# Tuning a minibinder against a Ras-associating domain

The target is a Ras-associating domain-containing protein from Neoptera, possibly just one domain of it.

Target sequence: MVPIIVRVICEDVITDVPITPETTCYDVVECCRDPGDDLCNLVQIWRNYERILRSEDKPLEILQEWGPQQDEVKFVLRYTVLSKPDNLVKSEILINAK

Starting minibinder: MKKLSEKSKNAMISLAQAVKAGDPDAEKKLEEALEALAEDPEGLESPYNQFIYDLLDGYRVYKERSKRGGGDEAERKLRIQVRLTVEFFFAAQ

Predicted starting complex, target first:
């Protein structure tokens, strides 16, 4: 078995997670988030397309499905809400200007 | 991929078994496994030493949260980190 490392990006931080064929996206998320953090999702990004991965999905199977293009795929940790709720309110007001 | 010494391999097996069984000695076995891996030159100097440092940090956070609250969540994360690290090293064998 060739061991695989998945690189997960959260803002400026990169976390390398060791995986096997049985590792789930839930496992990857828990390795990357701090205990007690808000809910977050693992997001697959290819070029300008995003897909929110399910907790039961297996990153190794996902990479195998991409095959030769797997190097173009990025995995991003995304919190479902802002970590600072007051900033969320301000952002919503500003976003509607465009 | 570098192979683990028999000492390091046995320490990781013992840790995995203790964690699965809820063994009250799991913290001691984690410390023993980390010590064994630190003594293994291949484990210490490879890119895989980062995973060992992540376990140490997870253990530190677990101990802090057990004293101040949030210990259950920190323990859940640590158990996952241990399982993934153990499975990763065995897959490399």
């Amino acid at each position: 078995m060739v061991p695989i490392i998945v690189r997960v990006i959260c803002e400026d931080v990169i976390t390398d997670v060791p995986i096997t064929p049985e590792t789930t996206c839930y496992d990857v998320v828990e390795c990357c988030r701090d205990p007690g953090d808000d809910l977050c999702n693992l997001v697959q990004i290819w070029r300008n397309y995003e897909r929110i991965l399910r907790s039961e999905d297996k990153p190794l199977e996902i990479l195998q499905e991409w095959g030769p293009q797997q190097d173009e795929v990025k995995f991003v940790l995304r919190y479902t809400v802002l970590s600072k709720p007051d900033n969320l309110v301000k952002s919503e007001i500003l976003i509607n200007a465009k | 991929m570098k192979k683990l010494s028999e000492k390091s391999k046995n320490a990781m097996i013992s840790l995995a078994q203790a964690v699965k069984a809820g063994d009250p000695d799991a913290e001691k076995k984690l410390e023993e496994a980390l010590e064994a891996l630190a003594e293994d030159p291949e484990g210490l100097e490879s890119p895989y030493n980062q995973f060992i440092y992540d376990l140490l940090d997870g253990y530190r956070v677990y101990k802090e949260r057990s004293k101040r609250g949030g210990g259950d969540e920190a323990e859940r994360k640590l158990r996952i980190q241990v399982r993934l690290t153990v499975e990763f090293f065995f897959a490399a064998q």

All structures here are models, and the effects on binding are computed estimates that no experiment has tested.

## p.Phe88Arg

What happens when arginine replaces Phe88 in the binder's helix 4? Computed binding drops sharply. The phenylalanine ring rests against the target's Pro3, Ile5 and Pro18, whereas the variant cannot be placed reliably on the target. A charged side chain probably suits this nonpolar patch poorly, and the starting design stays.

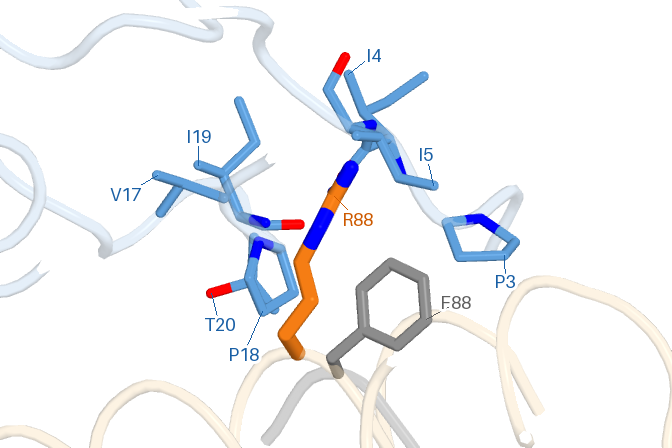
p.Phe88Arg overlaid on the earlier pose, with the old side chain gray, the new one orange, and target residues including Pro3, Ile5 and Pro18 blue. Here and below, any dashes link polar atoms that lie close in one sampled model; only those that persist from model to model count as bonds in the text.

## p.Asp54Phe

How does phenylalanine fare in place of Asp54, in the binder's helix 3? It ranks higher, making this variant the best design so far. The aspartate only grazes the target's Asp16, another negative residue, while the ring lies against target Thr15, Val17, Pro18 and Cys31. Trading a like charge for nonpolar packing plausibly explains the gain.

Other binder residues adjust: Gln50 meets target Ile5, Ile80 and Gln81 reach Cys31, and Phe51 leaves Ile5 and Asp16.

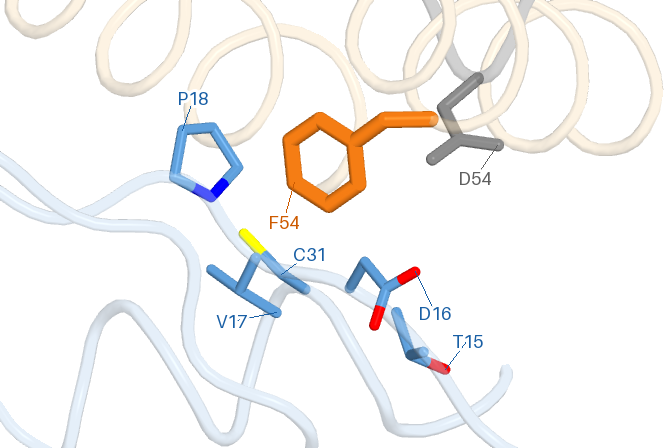
p.Asp54Phe beside target Thr15, Asp16, Val17, Pro18 and Cys31.

## p.Lys77Pro

What does proline do at Lys77, within helix 4? It is predicted to weaken binding and is dropped. The lysine contacts target Cys31 and Pro35 and hydrogen-bonds to the Arg33 backbone; proline merely brushes Glu30 and Cys31. The binder's Val61, Arg65 and Ala74 also lose interactions with target Pro35, perhaps because proline distorts the helix.

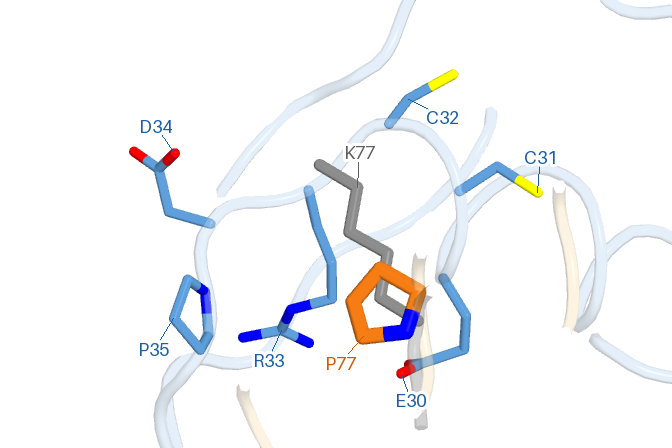
p.Lys77Pro with the target stretch from Glu30 to Pro35.

## p.Arg76Asp + p.Arg83Met

What if two helix 4 arginines become aspartate and methionine? The variant ranks far lower, so both arginines stay. Binder Arg76 hydrogen-bonds to target Tyr26 and forms a salt bridge with Glu30, though it sits near the positive Arg33. Binder Arg83 pairs with target Asp27. With both replaced, no dependable complex emerges. Losing positive charge opposite an acidic helix is a likely cause, but the mutations' effects cannot be separated.

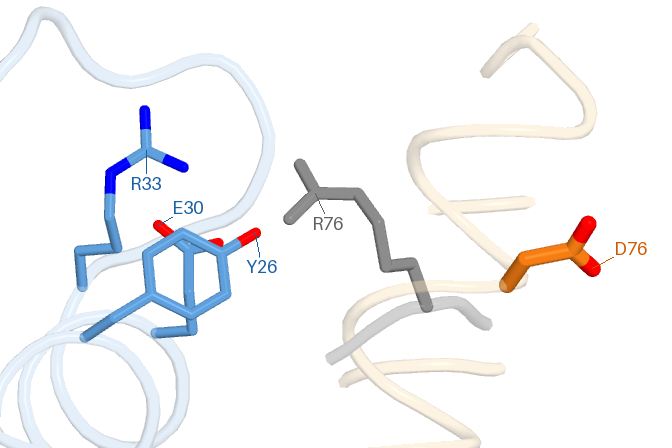
p.Arg76Asp overlaid on the earlier pose, near target Tyr26, Glu30 and Arg33.

## p.Pro47Asn

Does asparagine suit position 47 in helix 3? It comes out behind in the prediction, and proline stays. Pro47 lightly touches target Ile5, while the more polar asparagine finds no lasting partner. Binder Phe51 regains target Ile5, but Ile80 loses Cys31, suggesting that a peripheral residue can influence how the binder sits.

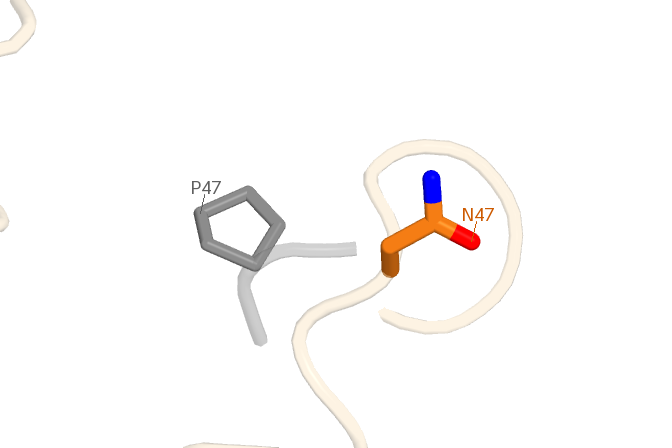
p.Pro47Asn, with the old binder overlaid on the new pose and no target residue close enough to draw.

## p.Phe51Met

And methionine for Phe51, one turn along helix 3? Computed binding goes up, and the mutation joins Phe54 in the best design so far. The ring leans on target Pro18, whereas methionine only skims Ile5, against which binder Pro47 now settles. The contacts alone do not explain the gain; a flexible side chain may fit more easily beside Phe54.

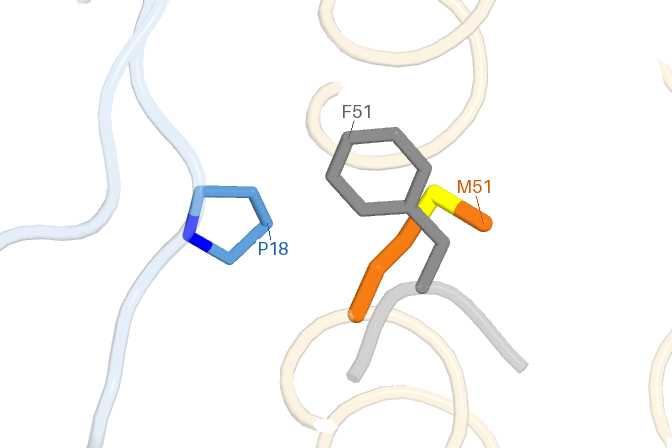
p.Phe51Met next to target Pro18.

## p.Arg76Tyr + p.Thr85Ile

How do tyrosine at 76 and isoleucine at 85 work together in helix 4? They fall far behind in the prediction and are discarded. Beforehand, Arg76 bonds with target Tyr26 and Glu30, and Thr85 just reaches target Pro18; afterward, the binder's placement is uncertain. Tyrosine cannot reproduce the Glu30 salt bridge, which may matter, although isoleucine could also contribute.

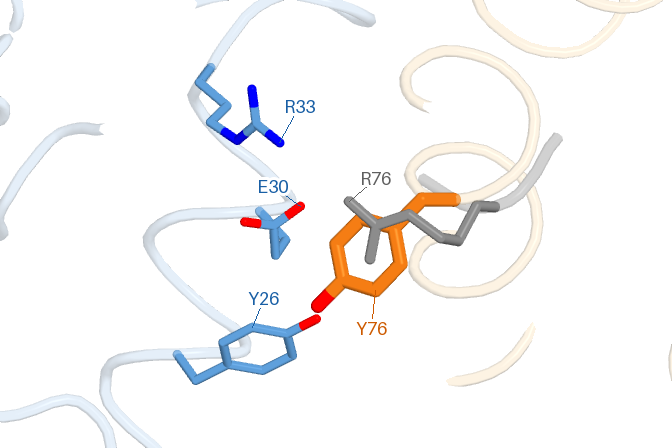
p.Arg76Tyr overlaid on the earlier pose, with target Tyr26, Glu30 and Arg33.

## p.Met1Tyr

What comes of replacing Met1, in the binder's opening loop, with tyrosine? The variant ranks much lower and is set aside. Methionine makes glancing contact with target Val2 and Pro3. Tyrosine sits against both and hydrogen-bonds to the Pro3 backbone, while binder Met51 picks up target Pro18. These added contacts leave the decline unexplained.

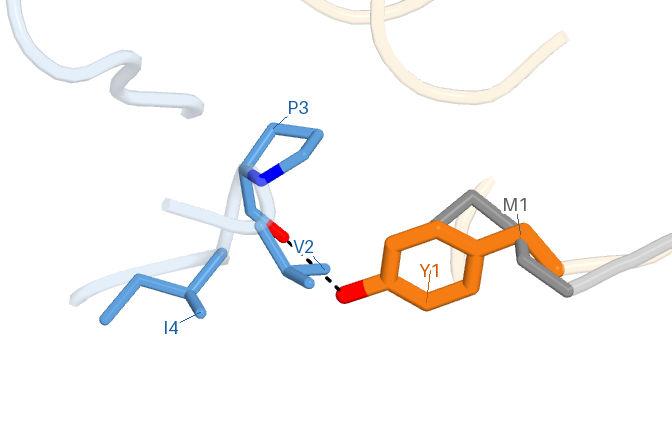
p.Met1Tyr alongside target Val2, Pro3 and Ile4.

## p.Arg65Ala + p.Ile80Ser

What follows when Arg65 in helix 3 and Ile80 in helix 4 become alanine and serine? Computed binding falls steeply, and neither is kept. Arg65 lies against target Pro35 and hydrogen-bonds to its backbone; alanine keeps no consistent contact. Ile80 covers target Asp27, Glu30 and Cys31; serine only grazes the last two. Binder Arg76 also loses its bond to target Tyr26, though Gln50 gains Asp16. Both replacements may be too short, but their shares of the loss are unknown.

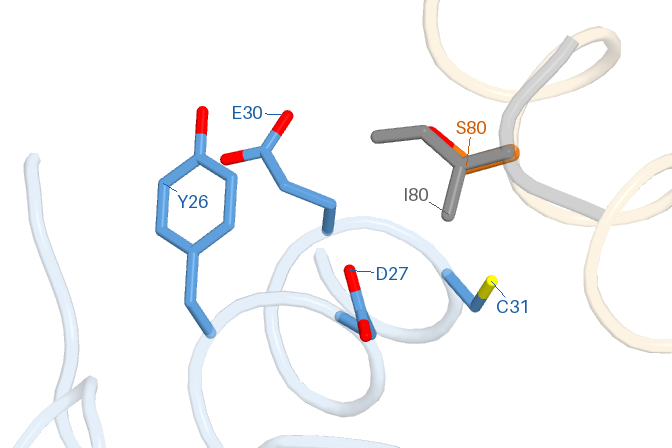
p.Ile80Ser facing target Tyr26, Asp27, Glu30 and Cys31.

## p.Gln81Leu

Can leucine take over from Gln81 in helix 4? The swap is predicted to weaken binding greatly, so glutamine remains. Gln81 rests against target Cys31, and the variant has no trustworthy bound arrangement. Leucine might seem a natural neighbor for cysteine, so the contact does not explain this; its branched shape or the missing amide could be responsible.

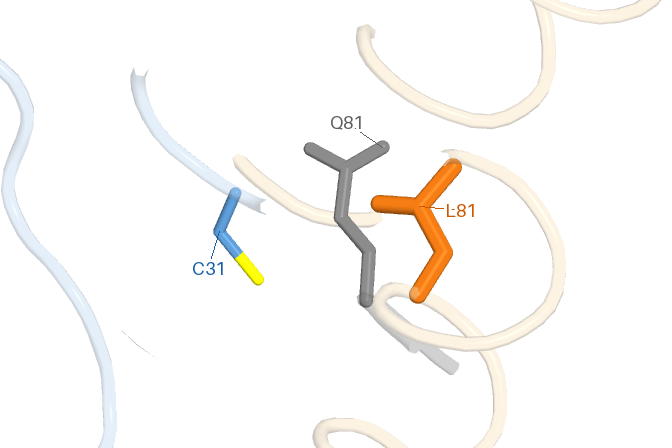
p.Gln81Leu overlaid on the earlier pose, beside target Cys31.

## p.Leu84Phe + p.Glu87Pro

What about phenylalanine at 84 with proline at 87, further along helix 4? The pair ranks far lower and is dropped. Leu84 nestles among target Thr23, Asp27 and Cys31, while Glu87 hardly reaches target Thr20. The variant's position on the target is unresolved. The ring may crowd the leucine's site, the proline may disrupt the helix, or both.

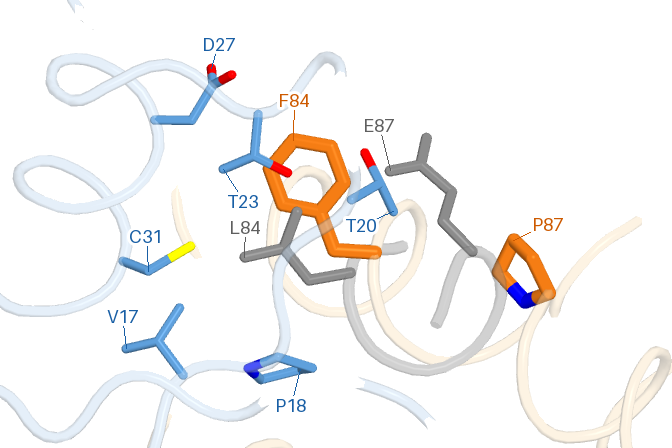
p.Leu84Phe + p.Glu87Pro, with target residues including Thr20, Thr23, Asp27 and Cys31.

## p.Phe54Arg + p.Arg65Tyr

How does helix 3 respond to arginine at 54 and tyrosine at 65? Computed binding goes down a long way, leaving the best design so far unchanged. Where Phe54 fits against target Val17, Pro18 and Cys31, arginine only brushes Thr15, Asp16 and Cys31. Tyr65 still meets target Pro35 but lacks the backbone hydrogen bond.

Among other shifts, binder Lys77 trades target Pro35 for a salt bridge with Asp34. Losing the ring at 54 plausibly contributes, given its earlier benefit alone, but this variant does not isolate it.

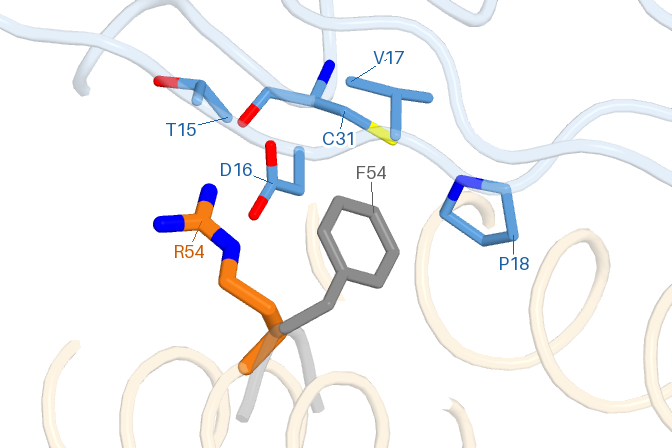
p.Phe54Arg near target Thr15, Asp16, Val17, Pro18 and Cys31.

## p.Gly70Leu + p.Glu73Asp

What do leucine at 70 and aspartate at 73 do near the start of helix 4? Together they come out ahead in the prediction, and both are carried forward. Gly70 has no regular partner, whereas leucine lightly touches target Pro35 and Gly36. Glu73 lies against both of those residues; the shorter aspartate keeps Pro35 and hydrogen-bonds to the Gly36 backbone.

Binder Arg65 exchanges its hydrogen bond to target Pro35 for a salt bridge with Asp34. A better fit to this loop may help, as may leucine's greater tendency to form helices, but neither mutation can be credited alone.

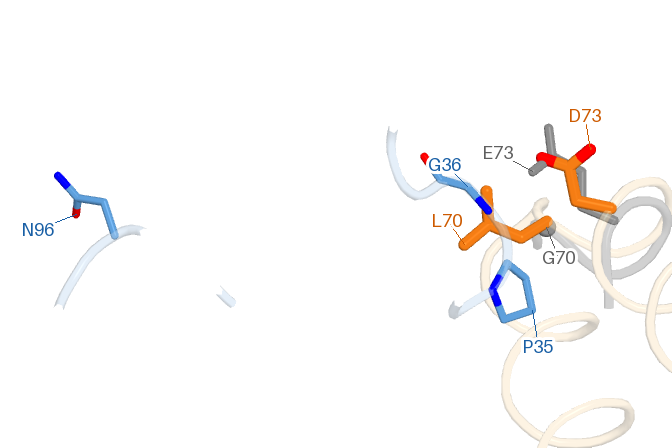
p.Gly70Leu + p.Glu73Asp with target Pro35, Gly36 and Asn96.

## p.Arg83Asn + p.Leu84Arg

What if helix 4 carries asparagine at 83 and arginine at 84? The variant ranks much lower and is discarded. Arg83 forms a salt bridge with target Asp27, and Leu84 sits against target Thr23, Asp27 and Cys31; without them, no reliable docking is found. Moving the charge one position along probably points it elsewhere while sacrificing nonpolar packing, though either mutation could dominate.

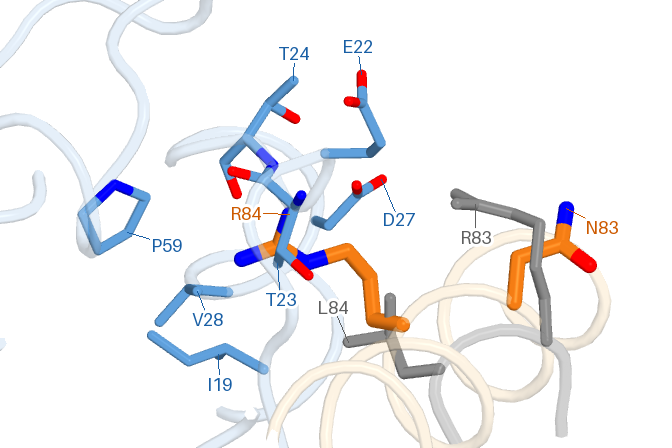
p.Arg83Asn + p.Leu84Arg overlaid on the earlier pose, with target residues including Thr23, Asp27 and Val28.

## p.Val61Phe

How does phenylalanine compare with Val61 in helix 3? The two rank about level, so valine stays. Either side chain contacts target Pro35. With the ring, binder Arg65 loses target Asp34 and Pro35, and binder Asp73 loses its bond to target Gly36. The larger side chain may compensate, or those interactions may count for little.

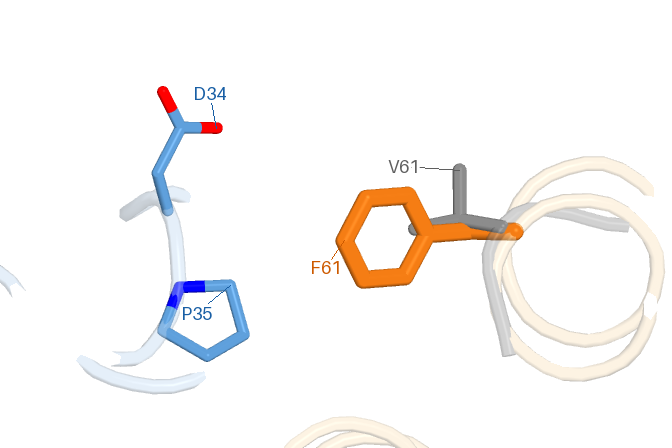
p.Val61Phe beside target Asp34 and Pro35.

## p.Arg76Lys + p.Phe88Leu

How do lysine at 76 and leucine at 88 fare in helix 4? Computed binding goes down sharply, and neither is kept. Arg76 pairs with target Glu30, while lysine finds no stable partner. Phe88 spans target Pro3, Ile4, Ile5 and Pro18; leucine reaches only Pro18 and Thr20, and binder Ala91 loses target Pro3. Preserving charge and nonpolar character seems insufficient here, although the two effects are not separated.

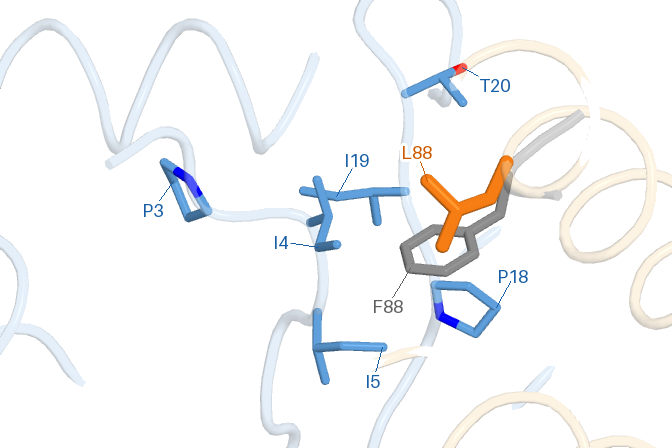
p.Phe88Leu with target residues including Pro3, Ile5, Pro18 and Thr20.

## p.Phe51Met + p.Asp54Phe + p.Gly70Leu + p.Glu73Asp

The best design overall combines these four mutations. It ranks far higher than the start, and its interface is predicted with confidence.

Final minibinder: MKKLSEKSKNAMISLAQAVKAGDPDAEKKLEEALEALAEDPEGLESPYNQMIYFLLDGYRVYKERSKRGLGDDAERKLRIQVRLTVEFFFAAQ

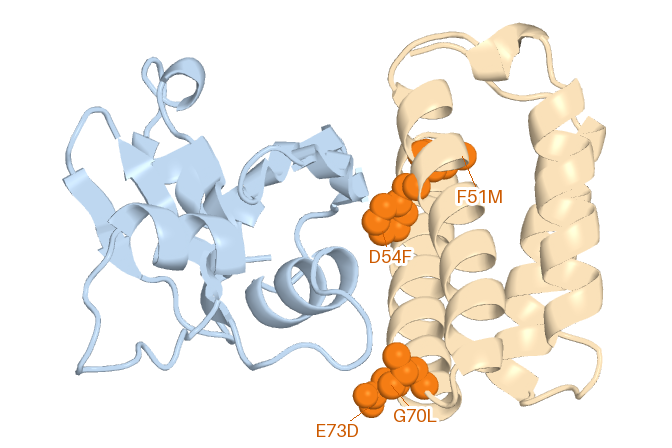
The final complex, with the target pale blue, the binder pale orange, and side chains that differ from the start as orange spheres.

## What this target wants from a binder

The predictions favor a nonpolar center on binder helices 3 and 4. The clearest evidence supports Phe54, against target Val17, Pro18 and Cys31, and Phe88, against target Pro3, Ile5 and Pro18. Single mutations also support the binder's Pro47, Met51, Lys77 and Gln81 over the alternatives tried.

Paired mutations suggest, less certainly, aliphatic side chains at binder positions 80 and 84, with arginines at 76 and 83 facing target Glu30 and Asp27. At the target's Asp34 to Gly36 loop, the predictions favor binder Leu70 and Asp73 together, alongside Arg65.

They disfavor charges in the nonpolar center, proline within helix 4, and tyrosine at position 1, where extra contacts come with much lower computed binding.